# Reviewing minibinder substitutions against bacterial thioredoxin

The target is bacterial thioredoxin: MATINLDDRGVIVTCAACGQQNRLSYERLGDTVRCGQCKAPLAAPASPIEIGSAADFDRLITRSSLPVVVDYWAPWCGPCRMVAPEIQEVAARQAGRFLVVKVNTDALSDLGQRFGVKSIPTLAVFAGGREIARTAGARPARDIEAFVQSATQPLHR

The starting minibinder: QDYFDQMSKEETLEFIKGVLKYQKYRKARKKFKEYYKKIAESDDEEEIKRLFKEFYKEYRKVPQ

Computed backbone of the complex, before any changes:
């Protein structure tokens, strides 16, 4: 499985039809976009994005056109690792609606400190460049989805 | 890998409660409620971990 890469201009994805690497601008992540080489539609990210640096994190949350769900975790945290399949399922089912990212708080301890992460696992929802909700604890995939939907749609009819 | 070792009693109960909210698990609801009750009534950490591991295996069997 390829690591989804980020750079200063967007998310790097591989076209499933022709193998061409394409850059999806952060501002266009909610749009239907096509491969620059073969014109096939590019699939929205459908798996959690592992954040490799604070710079990548900051670019993503400030520029993404989609809400970003952040899973704060660490390798020593049993509940974090137990919930990983639930997180994977959410990312797959909700592809194109919101992004799921993972922040290893051991590797990126400054991010955990900056955002006041007091326990793990913690899920936070970012939209419009700011945190709009958070919840602690390992949760089943359907419950994670409901949490994100409630946070991004305060009144549902 | 046995990640359930680090789940507290309260964490296991909250997870099961989260599952019980959804109609998709309707046919397994009675079984899942029984796991909840047994865990809630237990003070034995090893029993709680075993019960939650059994629950989780059953939960993951439910088709998506």
């Amino acid at each position: 499985m390829a690591t989804i890469n980020l750079d200063d201009r967007g998310v790097i994805v591989t076209c499933a039809a022709c193998g061409q690497q394409n850059r999806l601008s952060y501002e266009r992540l909610g749009d239907t976009v096509r491969c620059g080489q073969c014109k096939a539609p590019l699939a929205a990210p459908a798996s959690p994005i592992e954040i490799g640096s604070a710079a990548d994190f900051d670019r993503l949350i400030t520029r993404s056109s989609l809400p970003v769900v952040v899973d704060y975790w660490a390798p020593w945290c049993g509940p974090c690792r137990m919930v990983a399949p639930e997180i994977q399922e959410v990312a797959a089912r909700q592809a194109g609606r919101f992004l799921v990212v993972k922040v290893n708080t051991d590797a990126l301890s400054d991010l955990g400190q900056r955002f006041g992460v007091k326990s793990i696992p913690t899920l936070a929802v970012f939209a419009g460049g700011r945190e709009i909700a958070r919840t602690a604890g390992a949760r089943p995939a359907r419950d994670i989805e409901a949490f994100v939907q409630s946070a991004t749609q305060p009144l549902h009819r | 890998q046995d990640y359930f070792d680090q789940m507290s009693k309260e964490e296991t109960l909250e997870f099961i409660k989260g599952v019980l909210k959804y109609q998709k698990y309707r046919k397994a609801r009675k079984k899942f409620k029984e796991y909840y009750k047994k865990i809630a009534e237990s003070d034995d950490e090893e029993e709680i971990k075993r019960l939650f591991k059994e629950f989780y295996k059953e939960y993951r069997k439910v088709p998506q």

All structures and binding outcomes here are computed predictions, and none has been measured experimentally.

## Tyrosine 3 to glutamate

Tyr3, in the binder's opening loop, lies against the target's Gly78 and Arg81 and hydrogen-bonds to the arginine. With glutamate, computed binding goes up sharply, and this mutant becomes the incumbent, the best design so far. Glu3 rests on target Arg81 and Met82. A negative charge beside the arginine probably helps, although no salt bridge appears.

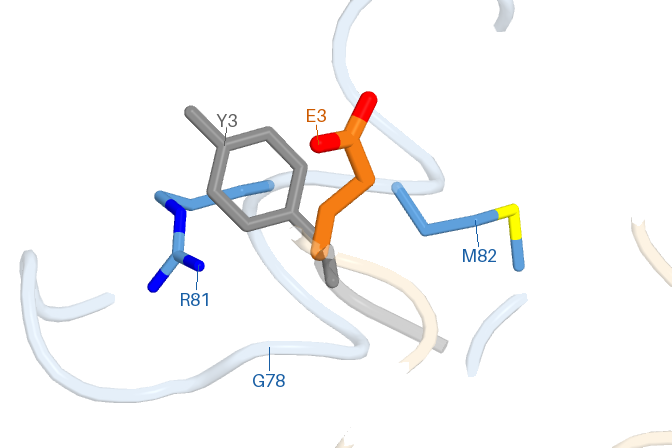
Tyrosine 3 to glutamate beside target Gly78, Arg81 and Met82, with the old side chain gray, the new one orange and the target blue. In every panel, a dashed line is a polar contact in that particular model; the discussion ignores those that don't recur across predictions.

## Phenylalanine 15 to asparagine, valine 19 to tryptophan, phenylalanine 52 to isoleucine

In the binder's first helix, Phe15 spans the target's Met82, Glu86, Ala138, Arg139 and Pro140, while Val19 touches Pro140. Phe52, in the third helix, meets target Met82. Predicted affinity decreases steeply, and the substitutions are dropped. The mutant has no reliable placement on the target. Polar asparagine may cover this largely nonpolar patch poorly, but the other substitutions could also be responsible.

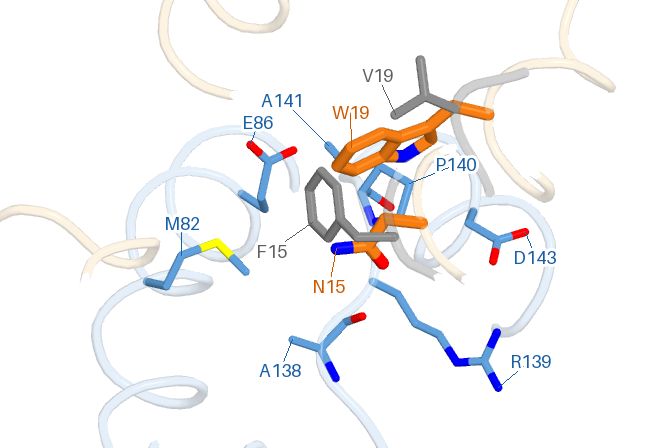
Phenylalanine 15 to asparagine and valine 19 to tryptophan, overlaid on the earlier pose near target Met82, Glu86 and Pro140.

## Glutamine 6 to arginine, lysine 21 to arginine, tyrosine 22 to phenylalanine

Gln6, in the opening loop, hydrogen-bonds to the target backbone at Trp76 and Gly78. In the first helix, Lys21 forms a salt bridge with target Asp143, and Tyr22 lies on Arg142 and Asp143, hydrogen-bonding to the latter. The combination is predicted to weaken binding, so the incumbent stays. Arg21 keeps the bridge and Phe22 reaches target Ala146, but Arg6 only grazes the target. The hydrogen bonds lost at positions 6 and 22 are plausible causes.

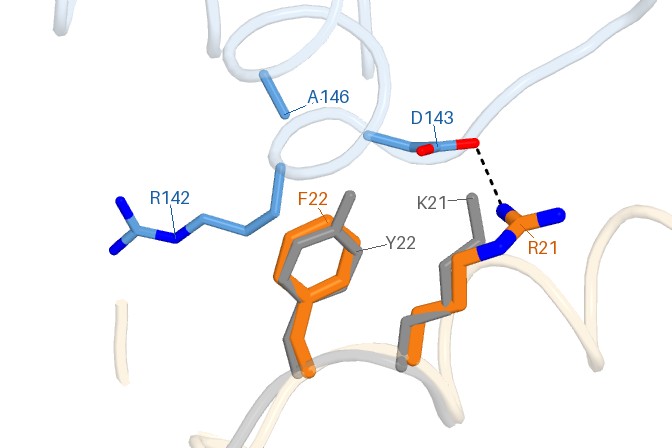
Tyrosine 22 to phenylalanine and lysine 21 to arginine, with target Arg142, Asp143 and Ala146.

## Glutamine 1 to arginine, phenylalanine 15 to leucine, tyrosine 59 to aspartate

The binder's Gln1 brushes target Arg81, Phe15 covers the Met82 and Pro140 patch, and Tyr59, in the third helix, touches Pro140 and hydrogen-bonds to Glu86. Computed binding goes down a long way, and the mutant is discarded. No dependable pose emerges. Leucine offers less surface than phenylalanine, and both new charges could face like charges on the target, so the cause remains open.

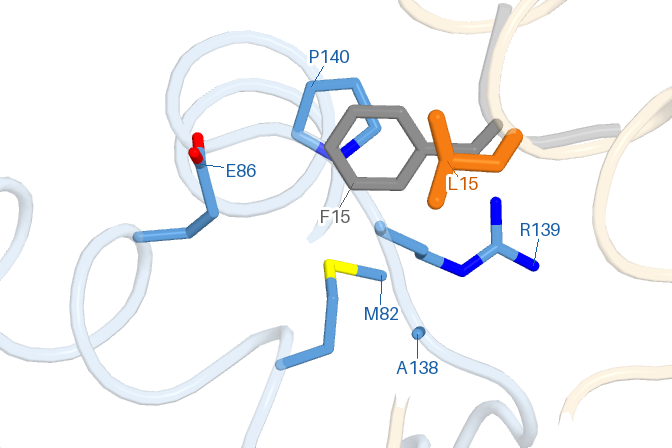
Phenylalanine 15 to leucine, overlaid on the earlier pose near target Met82, Glu86 and Pro140.

## Glutamate 14 to asparagine, glycine 18 to leucine, tyrosine 22 to histidine

Along the binder's first helix, Glu14 makes no lasting contact, Gly18 skims target Pro140 and Asp143, and Tyr22 sits on Arg142 and Asp143. Predicted affinity increases, and all three substitutions enter the incumbent.

Leu18 now covers target Arg139, Pro140 and Asp143. His22 keeps tyrosine's packing partners without the hydrogen bond, and Asn14 stays clear. Binder Lys21 loses both its salt bridge and its unfavorable proximity to target Arg139. Leucine plausibly fills a gap and steadies the helix, though its contribution is not isolated.

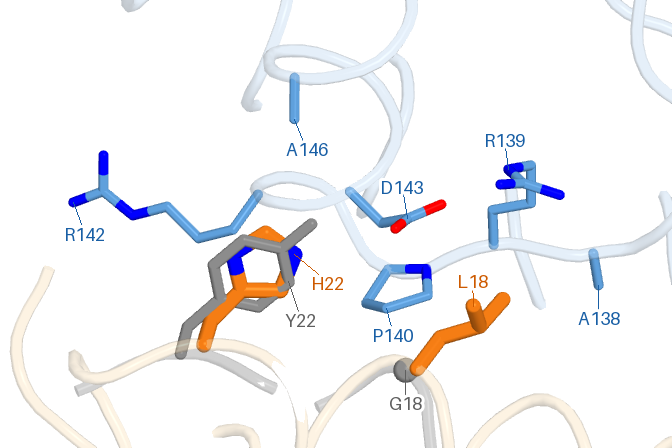
Tyrosine 22 to histidine and glycine 18 to leucine, with target Arg139, Pro140, Arg142 and Asp143.

## Phenylalanine 15 to histidine, leucine 18 to phenylalanine, arginine 60 to tyrosine

The binder's Phe15 and Leu18 share target Arg139 and Pro140, while Arg60, in the third helix, forms salt bridges with target Glu86 and Glu89. These substitutions are predicted to weaken binding greatly and are not kept. The mutant's position is uncertain. A more polar ring at 15, crowding at 18 or the missing charge at 60 could each contribute.

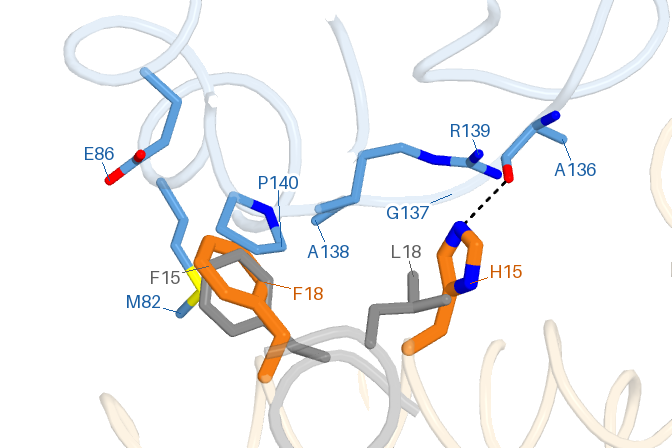
Phenylalanine 15 to histidine and leucine 18 to phenylalanine, near target Met82, Arg139 and Pro140.

## Glutamate 11 to glutamine

The binder's Glu11, early in the first helix, makes only glancing contact with target Pro79. Computed binding is essentially unchanged, and the incumbent stands. Gln11 touches the proline just as lightly, suggesting that the negative charge matters little here.

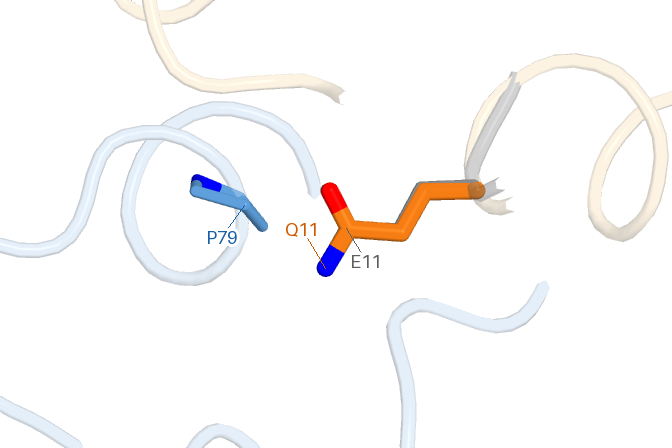
Glutamate 11 to glutamine beside target Pro79.

## Lysine 21 to arginine

In the incumbent, Lys21 only just reaches target Asp143. Predicted affinity holds about level, so lysine stays. Arg21 finds no steady partner, as might be expected when one positive side chain replaces another at the interface's edge.

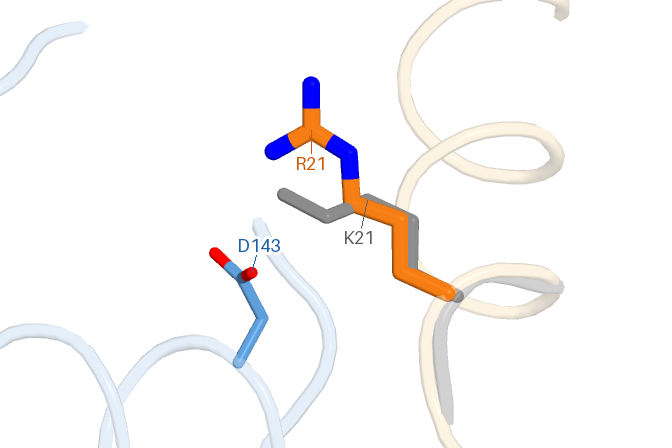
Lysine 21 to arginine beside target Asp143.

## Glutamate 11 to lysine, phenylalanine 15 to tryptophan, phenylalanine 52 to methionine

The binder's Glu11 grazes target Pro79, while Phe15 and Phe52 both press on target Met82. Computed binding goes down heavily, leaving the incumbent in place. No trustworthy pose is found. Reshaping two residues around the methionine may spoil the fit, although the charge reversal cannot be excluded.

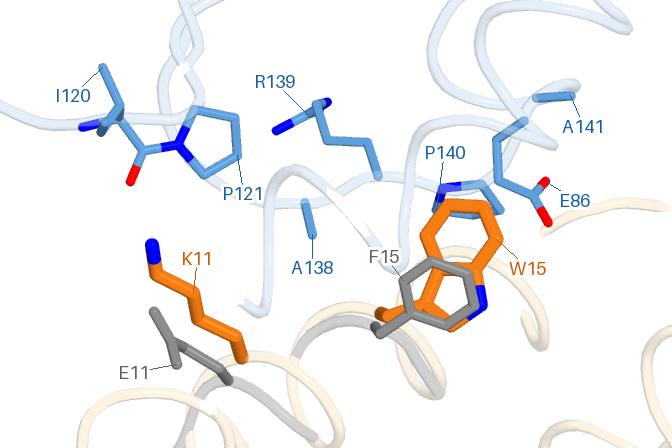
Phenylalanine 15 to tryptophan and glutamate 11 to lysine, overlaid on the earlier pose near target Glu86, Arg139 and Pro140.

## Glutamine 6 to isoleucine

The binder's Gln6 rests on target Gly78 and hydrogen-bonds to the backbone there and at Trp76. Isoleucine is predicted to weaken binding severely and is set aside. Ile6 makes no stable contact, and its side chain cannot hydrogen-bond. Together with the earlier arginine, this suggests that the site needs glutamine's particular reach and amide group.

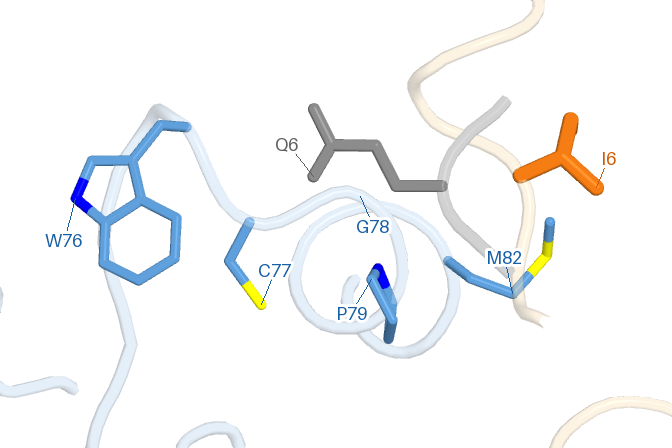
Glutamine 6 to isoleucine, with target Trp76, Cys77, Gly78 and Pro79.

## Phenylalanine 4 to leucine

Phe4, in the binder's opening loop, leans on target Met82. Predicted affinity decreases dramatically, so phenylalanine remains. The mutant has no convincing pose. Nonpolar character alone seems insufficient: the flat ring may suit methionine's sulfur or hold the loop in shape.

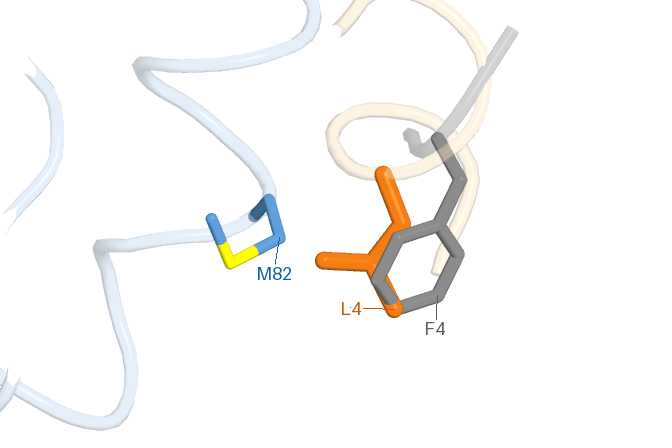
Phenylalanine 4 to leucine, overlaid on the earlier pose beside target Met82.

## Phenylalanine 15 to alanine

The binder's Phe15 reaches from target Met82 and Glu86 across to Ala138, Arg139 and Pro140. With alanine, computed binding goes down drastically, and the incumbent is retained. The mutant cannot be placed reliably. This lone substitution shows that the predicted interface depends on position 15, probably because a methyl group leaves a hollow where the ring sat.

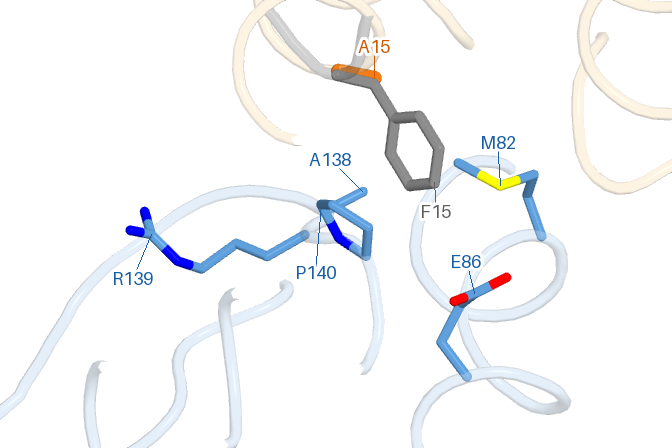
Phenylalanine 15 to alanine, overlaid on the earlier pose near target Met82, Glu86 and Pro140.

## Tyrosine 56 to histidine, glutamine 64 to glutamate

Tyr56, in the binder's third helix, touches target Met82 and Glu86 and hydrogen-bonds to the glutamate. The terminal Gln64 touches target Glu89 and hydrogen-bonds to Arg93 and Arg142. Predicted affinity hardly moves, and neither substitution is adopted.

Glu64 forms salt bridges with both arginines, and binder Lys21 regains its bridge to target Asp143. However, His56 keeps only Met82, and binder Phe15 also loses Glu86. Gains and losses may cancel.

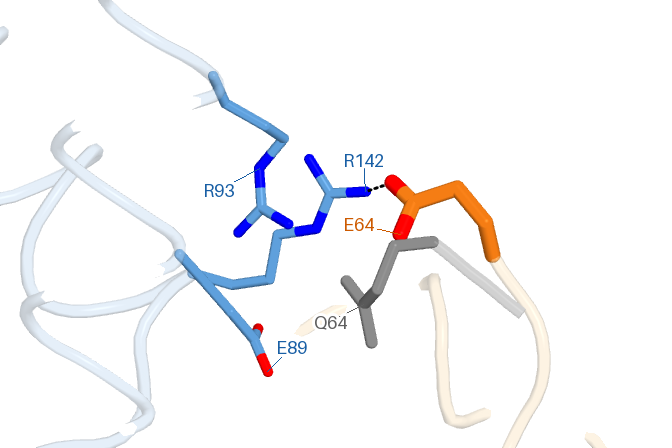
Glutamine 64 to glutamate, with target Glu89, Arg93 and Arg142.

## Lysine 21 to glutamate, glutamine 64 to methionine

The binder's Lys21 brushes target Asp143, and Gln64 contacts target Glu89, Arg93 and Arg142. The pair is predicted to strengthen binding, making this mutant the incumbent.

Met64 lies along target Arg142 and keeps a backbone hydrogen bond to it, while binder His22 gains a hydrogen bond to Asp143. Binder Lys24 no longer sits near Arg142's like charge. These changes may outweigh placing Glu21 near the negative Asp143, but neither substitution can be credited alone.

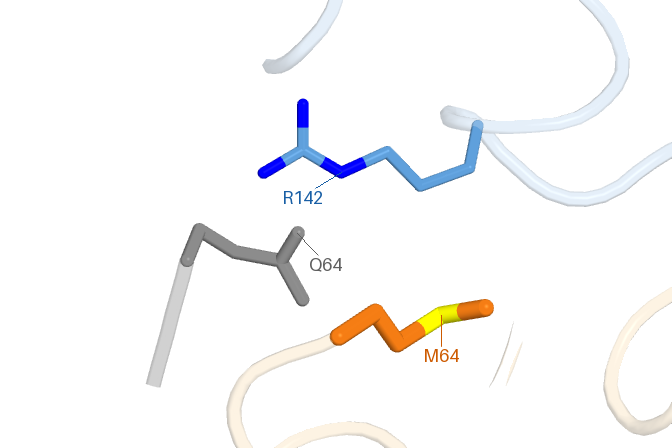
Glutamine 64 to methionine beside target Arg142, with the old binder overlaid on the new pose.

## Aspartate 2 to tyrosine, phenylalanine 15 to tryptophan, tyrosine 59 to asparagine

The binder's Asp2 skims target Arg81, Phe15 occupies its usual patch, and Tyr59 touches and hydrogen-bonds to target Glu86. Computed binding goes down substantially, and the mutant is rejected.

Trp15 keeps all of phenylalanine's partners, so tryptophan can be accommodated, but Tyr2 and Asn59 make no steady contact. Binder Gln6 and Tyr56 lose hydrogen bonds to the target backbone, though Gln6 gains one to Arg81. Asparagine is probably too short to reach Glu86, which may explain part of the loss.

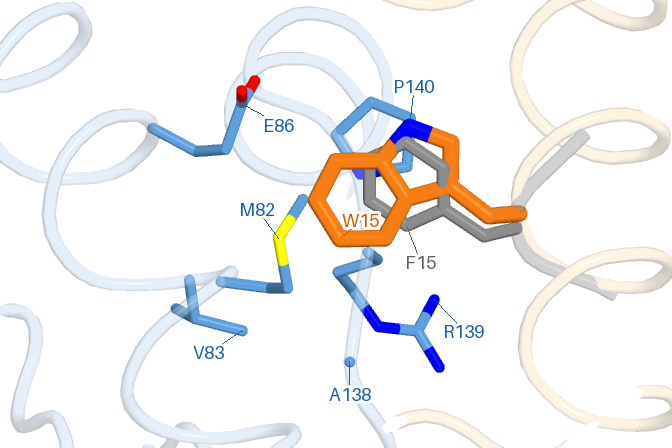
Phenylalanine 15 to tryptophan, with target Met82, Glu86, Arg139 and Pro140.

## Leucine 18 to glycine, histidine 22 to tyrosine, methionine 64 to glutamine

The binder's Leu18 covers target Arg139, Pro140 and Asp143, His22 hydrogen-bonds to Asp143, and Met64 lies along Arg142. On restoring the starting residues, predicted affinity decreases, so the incumbent holds.

Gly18 scarcely meets the target, Tyr22 adds target Ala146 but lacks the hydrogen bond, and Gln64 keeps only its backbone bond. Reduced packing is a likely cause, though the three effects cannot be separated.

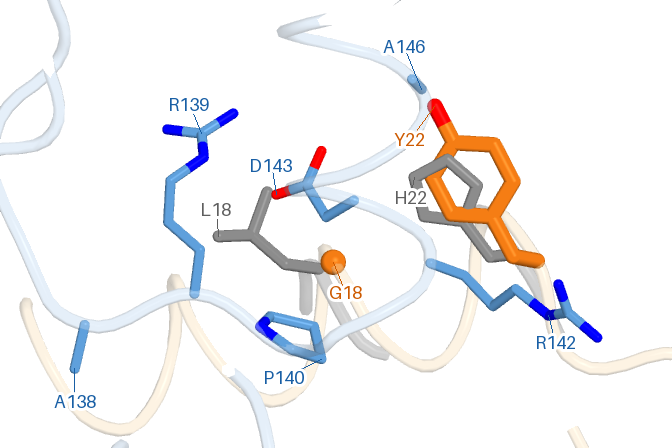
Histidine 22 to tyrosine and leucine 18 to glycine, with target Arg139, Pro140, Arg142 and Asp143.

## The final design and what the target favors

The best design overall: QDEFDQMSKEETLNFIKLVLEHQKYRKARKKFKEYYKKIAESDDEEEIKRLFKEFYKEYRKVPM

It carries Glu3, Asn14, Leu18, Glu21, His22 and Met64. Its computed binding is far above that of the start, and its interface is predicted with confidence.

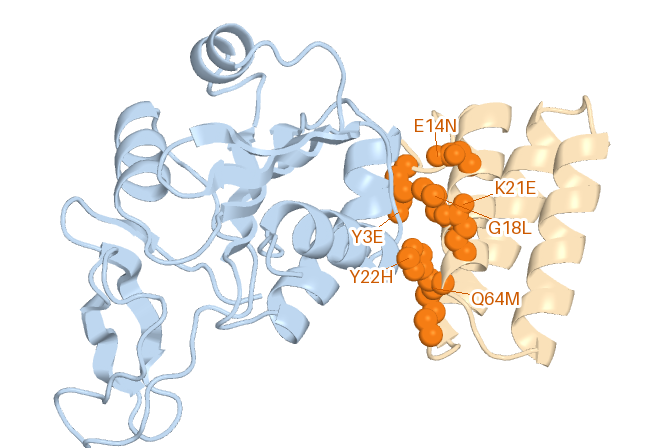
The final complex, with the target pale blue, the binder pale orange and side chains that differ from the start as orange spheres.

The predictions favor nonpolar cover over the target's Met82 and Pro140, with polar partners around it. Single substitutions give the clearest guidance for the binder: phenylalanine at 4 and 15, glutamine at 6 for the target backbone, and glutamate at 3 beside target Arg81.

Combined mutants give more tentative support to Leu18 over target Pro140, His22 at Asp143 and Met64 along Arg142. Binder Met7, Val19 and Phe52 complete the nonpolar cover, while Tyr56, Tyr59 and Arg60 supply hydrogen bonds and a positive charge for target Glu86, with Arg60 also reaching Glu89. Binder positions 11 and 21 appear more tolerant.

The predictions argue against shrinking the rings at 4 and 15 or making position 6 nonpolar and, less firmly, against shortening Tyr59. They also caution that extra salt bridges need not help when other contacts are given up.